The target was thioredoxin from Oscillatoriales.

Target sequence: MTANPIDLTTESFKSEVIESTDPVLVDFFAPWCGPCRVMNPLVATIAQDYAGVLKVAKLNVDDAPAIASQYKITAIPSLLVFRNGEVIEHLPGLISQAKLKERLQSLGLAPTALV

Starting nanobody sequence, numbered sequentially like the target: QVQLQESGGGLVQAGGSLRLSCAASGGTDLIGSMAWFRQAPGKAREFAAGITIGLGRIDYEDSVKGRFTISRDNAKNTMYLQMNSLKPEDTAVYYCAASSGVYLSGKLRSDYIDYWGKGTQVTVSS

Here is the predicted structure of the unmutated complex.
């Protein structure tokens, strides 16, 4: 099964992130942002590797500035991890796949996709 | 990896001008923002001026506004700092800095800097 990051809107943020029964990793980005594009393959890999235990989503800050302001997103890319509607991790800037998996493991999250 | 190379420092009399350059290489698509920080003797390294890549958003520390001008040549991946009306209190090591984050608001914080240059000395004599 292929899992892809969910494209969020201002209107879907509450149901997809805040009310989610799974933890949610949200990538705050913009299409014009070079480092954000560098992060795209990592975010896609995490969505596949953690399918069923971590929802992975993307939010274009140009389309949802009120949400970006609410969560104090002052730089992009930024990864936020939500659990039970609250932010439990905030990772500004680029991060390696290995480092992100370490941070997820420290939050009690492990990949599901491997044999 | 990203490398930052400063040039243009030196000794100048008060009221004079200098232009600093910072050339970025080695994976410049990883850079979202660039800045100049400075460290005066006995003081912490502090933000002086910054510019975001793409948006071109520019910020200055209050003590340099109107005297310093930051700019960037996107084709050359080079940032400049034109420093006019220099004062003895501008004496410091000036560091080129880069962050993978594109800053949407606020000033670049030193703890969010991913890449540092080696620094270039600026000395302003009375």
């Amino acid at each position: 099964m292929t899992a892809n990051p969910i494209d969020l809107t201002t209107e879907s943020f509450k149901s997809e992130v805040i009310e989610s029964t799974d933890p949610v990793l949200v990538d705050f980005f913009a299409p014009w942002c070079g480092p954000c594009r560098v992060m795209n393959p990592l975010v896609a890999t995490i969505a596949q590797d953690y399918a069923g235990v971590l929802k992975v989503a993307k939010l274009n800050v140009d389309d949802a500035p009120a949400i970006a302001s609410q969560y104090k997103i002052t730089a992009i890319p930024s990864l936020l991890v939500f659990r039970n509607g609250e932010v439990i991790e905030h990772l500004p800037g680029l991060i390696s796949q290995a480092k992100l998996k370490e941070r997820l493991q420290s939050l009690g999250l492990a990949p599901t996709a491997l044999v | 990896q990203v490398q930052l190379q400063e040039s243009g420092g030196g000794l100048v009399q008060a009221g004079g001008s200098l232009r600093l350059s910072c050339a970025a290489s080695g994976g410049t698509d990883l850079i979202g923002s660039m800045a100049w920080f400075r460290q005066a003797p006995g003081k912490a390294r502090e933000f002086a001026a910054g510019i975001t890549i793409g948006l071109g958003r520019i910020d200055y520390e209050d003590s340099v506004k109107g005297r310093f001008t930051i700019s960037r040549d996107n084709a050359k991946n080079t940032m400049y700092l034109q420093m006019n009306s220099l004062k003895p209190e501008d004496t410091a090591v000036y560091y080129c800095a880069a962050s993978s984050g594109v800053y949407l608001s606020g000033k670049l914080r030193s703890d969010y800097i991913d890449y540092w240059g080696k620094g270039t000395q600026v000395t302003v004599s009375s």

All structures and changes in binding were computed, and none was checked by experiment.

## Trial 1: L30V+G101D

With L30V+G101D, the binder was predicted to hold the target less firmly. Its L30, in CDR1, had rested against target V38 and L94, while its G101, in CDR3, had grazed target I76 and G93. The variant could not be placed reliably on the target. Shortening the leucine or bringing a charge to a nonpolar surface could have been responsible, but the two were not separated. The starting sequence remained the working design.

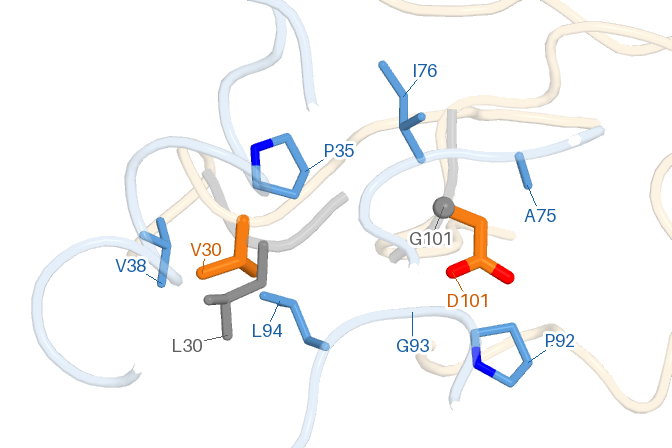
L30V+G101D near target V38, I76, G93 and L94, with old side chains gray, new ones orange and target residues blue. Throughout, dashed lines are the polar contacts of just the one model drawn; some don't hold up in repeat predictions, and the text doesn't count them.

## Trial 2: S100V

All told, the S100V variant was predicted to bind far more weakly and was discarded. In CDR3, S100 had lain against target L94 and hydrogen-bonded to its backbone. No dependable binding mode emerged with valine, which lacks the hydroxyl and whose branched side chain may have crowded the site.

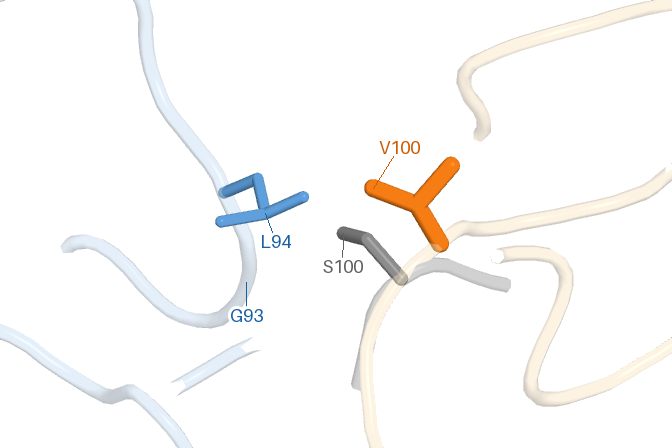
S100V beside target G93 and L94.

## Trial 3: S100E

Swapping in S100E left a far weaker predicted binder, which was also dropped. Serine's contacts with target L94 gave way to an uncertain placement of the whole binder. Glutamate is longer, charged and normally unable to donate a side-chain hydrogen bond, so it probably suited this leucine and its backbone poorly.

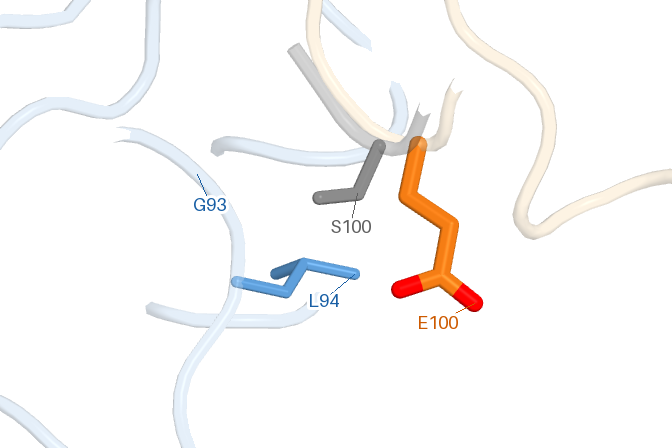
S100E with target G93 and L94.

## Trial 4: S100Y

With S100Y, the modelled binder held the target far less firmly, and serine was retained. No trustworthy complex was obtained. Tyrosine has a hydroxyl, but carries it at the end of a bulky ring, probably too far out to reproduce serine's bond to target L94.

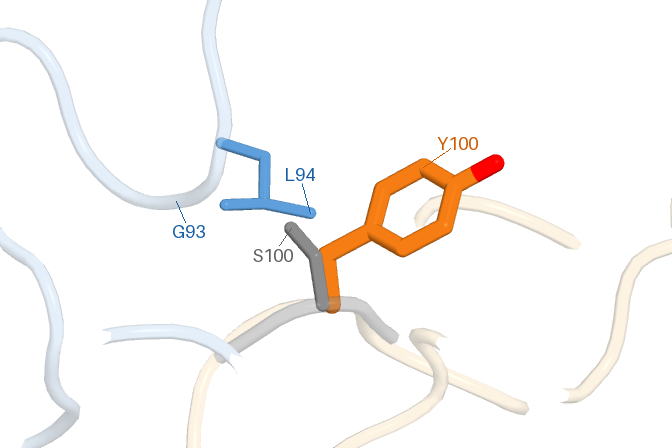
S100Y next to target G93 and L94.

## Trial 5: D29M

Overall, the D29M variant was predicted to bind about as well as the working design and was not adopted. At this CDR1 position, aspartate and methionine both only brushed target G34, P35 and V38. The site appeared too peripheral for the loss of a charge to matter.

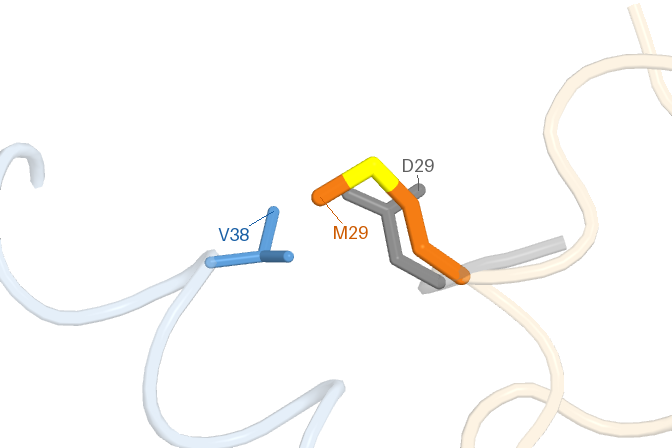
D29M near target V38.

## Trial 6: G101M

Introducing G101M made the nanobody a stronger predicted binder, and the substitution entered the working design. Glycine had scarcely reached target I76 and G93, whereas methionine settled against target A75, P92 and G93. Its flexible, nonpolar side chain probably filled space that glycine had left empty between CDR3 and the target.

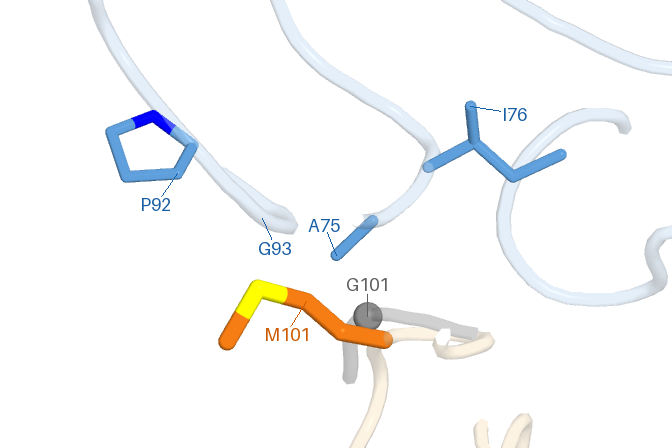
G101M among target A75, I76, P92 and G93.

## Trial 7: D29Y

With D29Y, the binder was expected to hold the target about as firmly as before, so aspartate stayed. Tyrosine turned a glancing approach to target G34, P35 and V38 into direct packing against V38. The added contact brought no evident benefit, again suggesting that binder position 29 contributed little.

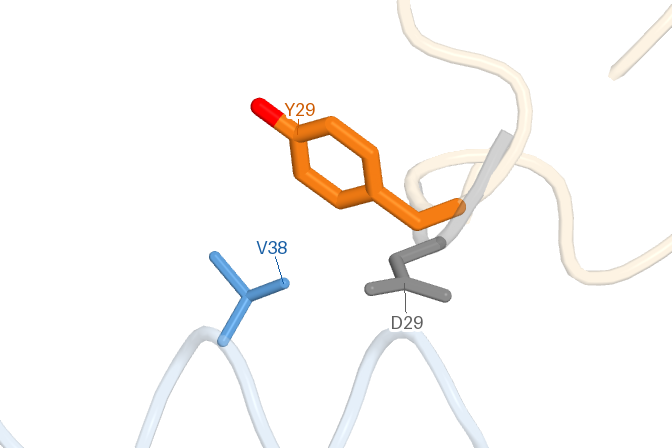
D29Y beside target V38.

## Trial 8: S100N

On balance, the S100N variant was computed to bind more strongly and became the working design, with M101 retained. In the M101 design, serine had still touched target L94 but no longer showed its original hydrogen bond. Asparagine lay against the same residue, so the contacts did not explain the gain. A compact, neutral amide may have suited a site close to the target backbone.

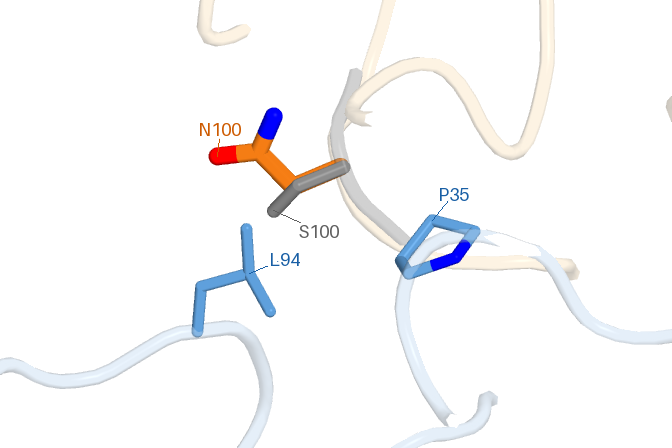
S100N with target P35 and L94.

## Trial 9: D29E+L104N

Swapping in D29E+L104N left a roughly equal predicted binder, and neither substitution was kept. Glutamate, like aspartate, only skimmed target G34, P35 and V38. In CDR3, N104 preserved leucine's packing and backbone hydrogen bond with target T74 but lost its contact with target I76. Binder M101 picked up I76, while binder S105 lost its backbone bond to T74. These gains and losses may have offset one another.

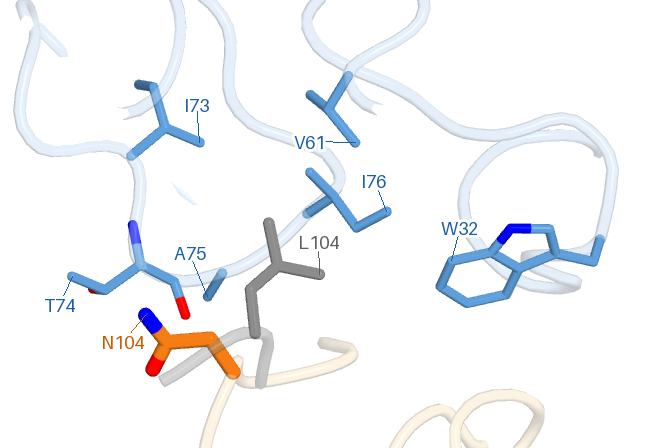
L104N with nearby target residues, including W32, T74 and I76.

## Trial 10: L30I+V102L

With L30I+V102L, the binder was predicted to grip the target less firmly, and the pair was rejected. Binder L30 had by then contacted only target V38, and isoleucine added L94. In CDR3, L102 kept valine's packing against target W32 and C33 and its backbone hydrogen bond with target I76. No lost contact accounted for the decline. Side-chain shape may have mattered at either position, but neither substitution was tested alone.

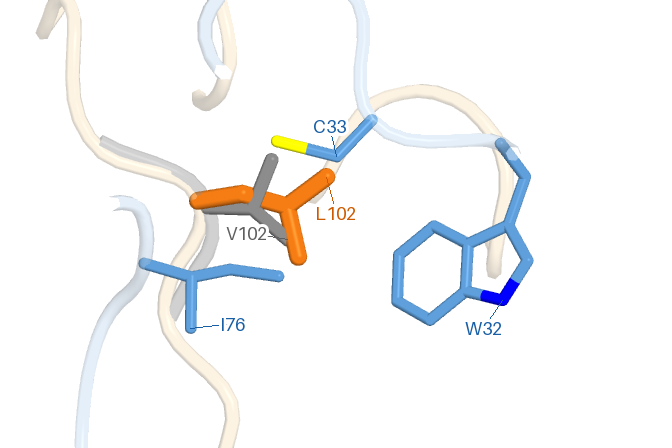
V102L beside target W32, C33 and I76.

## Trial 11: L104M

All told, the L104M variant showed little change in computed binding, and leucine stayed. Methionine kept the backbone bond to target T74 and the packing against T74 and I76, and also reached I73 and A75. Together with trial 9, this suggested that the backbone bond at binder position 104 mattered more than the extent of side-chain contact.

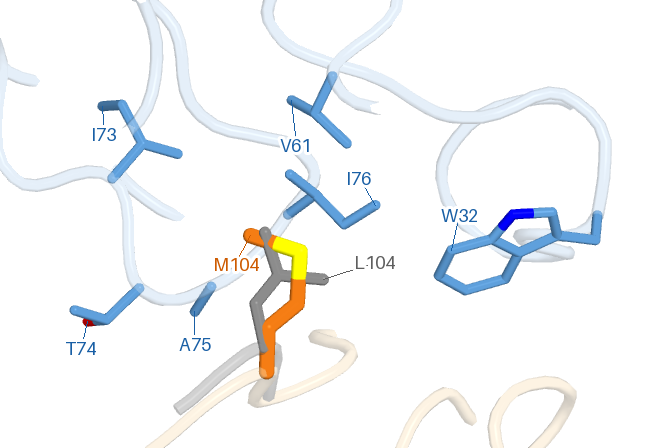
L104M with target W32, V61 and I73 through I76.

## Trial 12: L30F

Introducing L30F gave about as good a predicted binder and did not alter the working design. Leucine had touched target V38, and the larger ring spanned both V38 and L94. As at binder position 29, extra nonpolar contact from CDR1 seemed to offer little.

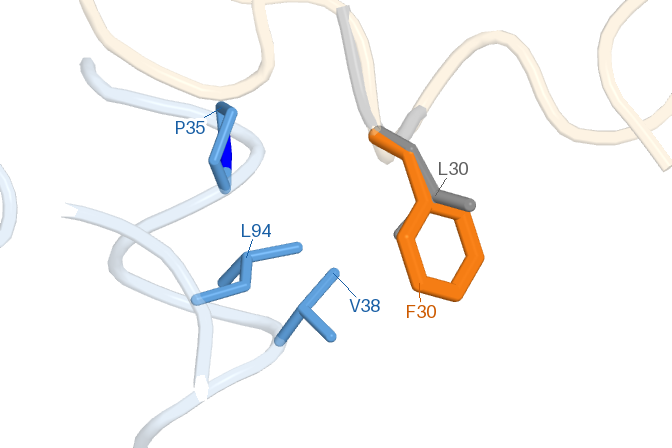
L30F near target P35, V38 and L94.

## Trial 13: N100H

With N100H, the modelled hold on the target loosened, so asparagine was kept. Histidine still met target L94, and binder L104 gained a contact with target W32. The contacts gave no clear cause, although a rigid ring may have fitted less well than the smaller amide.

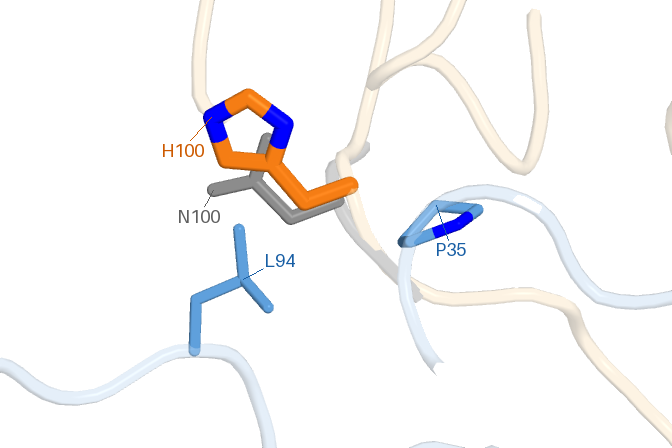
N100H beside target P35 and L94.

## Trial 14: N100Y

Overall, the N100Y variant was predicted to bind more weakly and was set aside. Tyrosine maintained the contact with target L94, but contacts shifted along CDR3. Binder M101 gained target I76, binder L104 gained target W32 and V61, and binder Y103 lost target A75. The loop may have rearranged unfavorably around the ring, which had also fared poorly in trial 4.

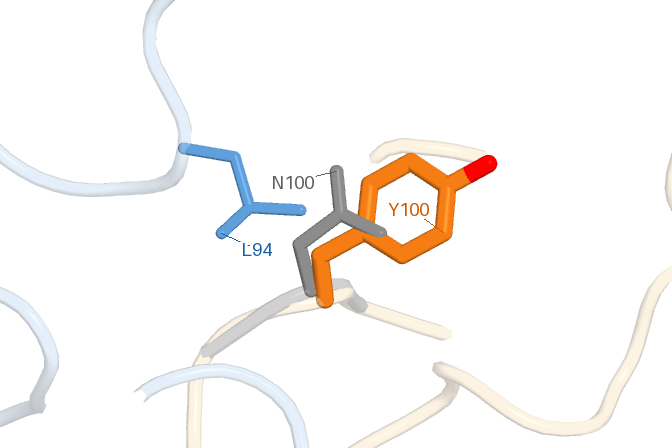
N100Y next to target L94.

## Trial 15: N100L+M101A

Swapping in N100L+M101A left a far weaker predicted binder, and the working design stood. L100 still lay against target L94 and added a backbone hydrogen bond with it, while binder Y112 gained target P92. Alanine, however, replaced methionine's packing against target A75, P92 and G93 with only faint contact at A75, I76, P77 and G93. Losing that packing was a plausible cause in light of trial 6, although leucine at position 100 may have contributed.

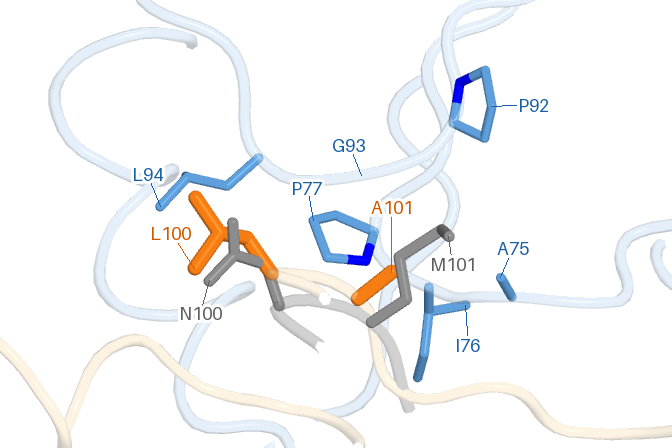
N100L+M101A among target A75, I76, P77, P92, G93 and L94.

## Trial 16: G32N

With G32N, the binder was computed to hold the target less firmly, and glycine was retained. This CDR1 glycine had only just reached target P35, whereas asparagine pressed against it. Binder M101, V102 and L104 gained target I76, P35 and W32, respectively, but binder L30, N100 and Y103 lost target V38, L94 and A75. Adding a side chain may have nudged the binder into a less favorable seating.

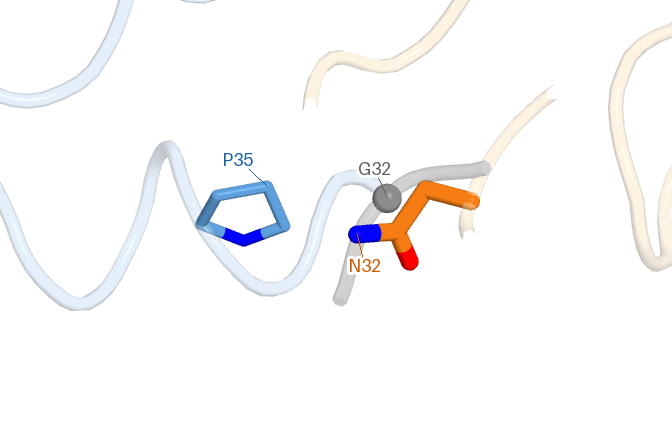
Binder G32N beside target P35.

## Trial 17: S99A+Y103I

Taken together, S99A+Y103I strengthened predicted binding, and both CDR3 substitutions were carried forward. Neither serine nor alanine at position 99 made a persistent target contact. Y103 had leaned on target A75, whereas isoleucine merely grazed T74 and A75. The new contacts arose elsewhere: binder N100 formed a backbone hydrogen bond with target L94, and binder Y112 met target P92. An indirect effect on loop shape was plausible, but could not be assigned to either substitution.

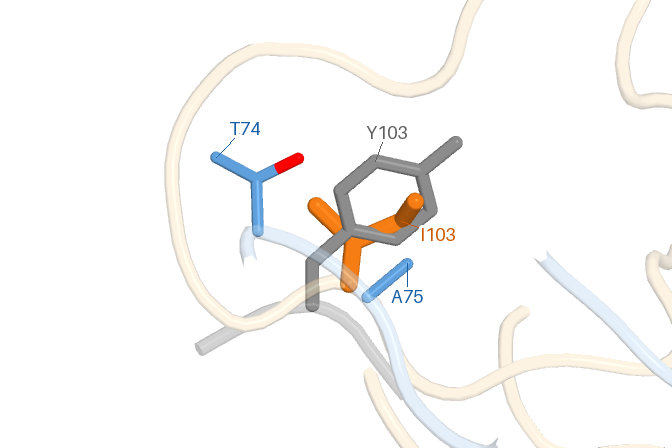
Y103I near target T74 and A75.

## Final design and target preferences

The best design carried S99A+S100N+G101M+Y103I. It was predicted to bind far more strongly than the starting nanobody, and its interface was modelled with confidence.

Final sequence: QVQLQESGGGLVQAGGSLRLSCAASGGTDLIGSMAWFRQAPGKAREFAAGITIGLGRIDYEDSVKGRFTISRDNAKNTMYLQMNSLKPEDTAVYYCAAANMVILSGKLRSDYIDYWGKGTQVTVSS

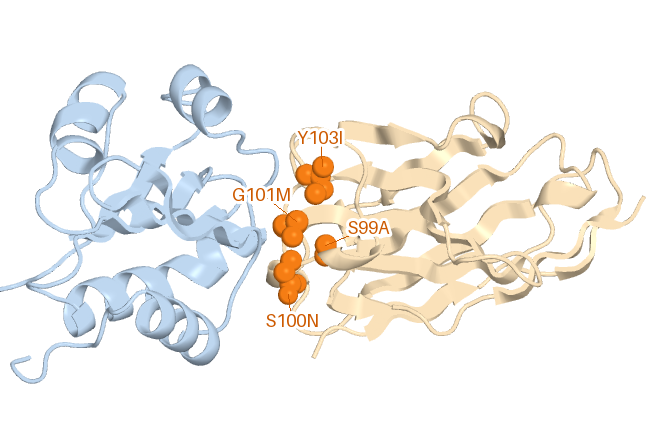
The final complex, with the target pale blue, the binder pale orange and the side chains changed from the start as orange spheres.

The predictions favored a binder whose CDR3 paired with the target backbone. Binder N100 bonded to target L94, binder V102 to target I76, and binder L104 and S105 to target T74. Nonpolar packing surrounded these bonds: target W32 was covered by binder L55 and V102, target P92 by binder M101 and Y112, and target V38 by binder L30.

The clearest preferences on the binder were for a long, nonpolar methionine at 101 and a compact, neutral, polar residue at 100, with asparagine the best of those tried. Alanine at 99 and isoleucine at 103 were favored as a pair. Keeping valine at 102 was the safer choice, although its replacement was tested only alongside another substitution. Positions 29 and 104 tolerated varied side chains, and position 30 accepted phenylalanine, all without gain.

The predictions disfavored valine, glutamate and aromatic rings at binder position 100, and asparagine in place of the binder's G32. Pairs that put aspartate or alanine at 101 also fared poorly. Added contacts alone were an unreliable guide, since several variants gained them with no improvement in predicted binding.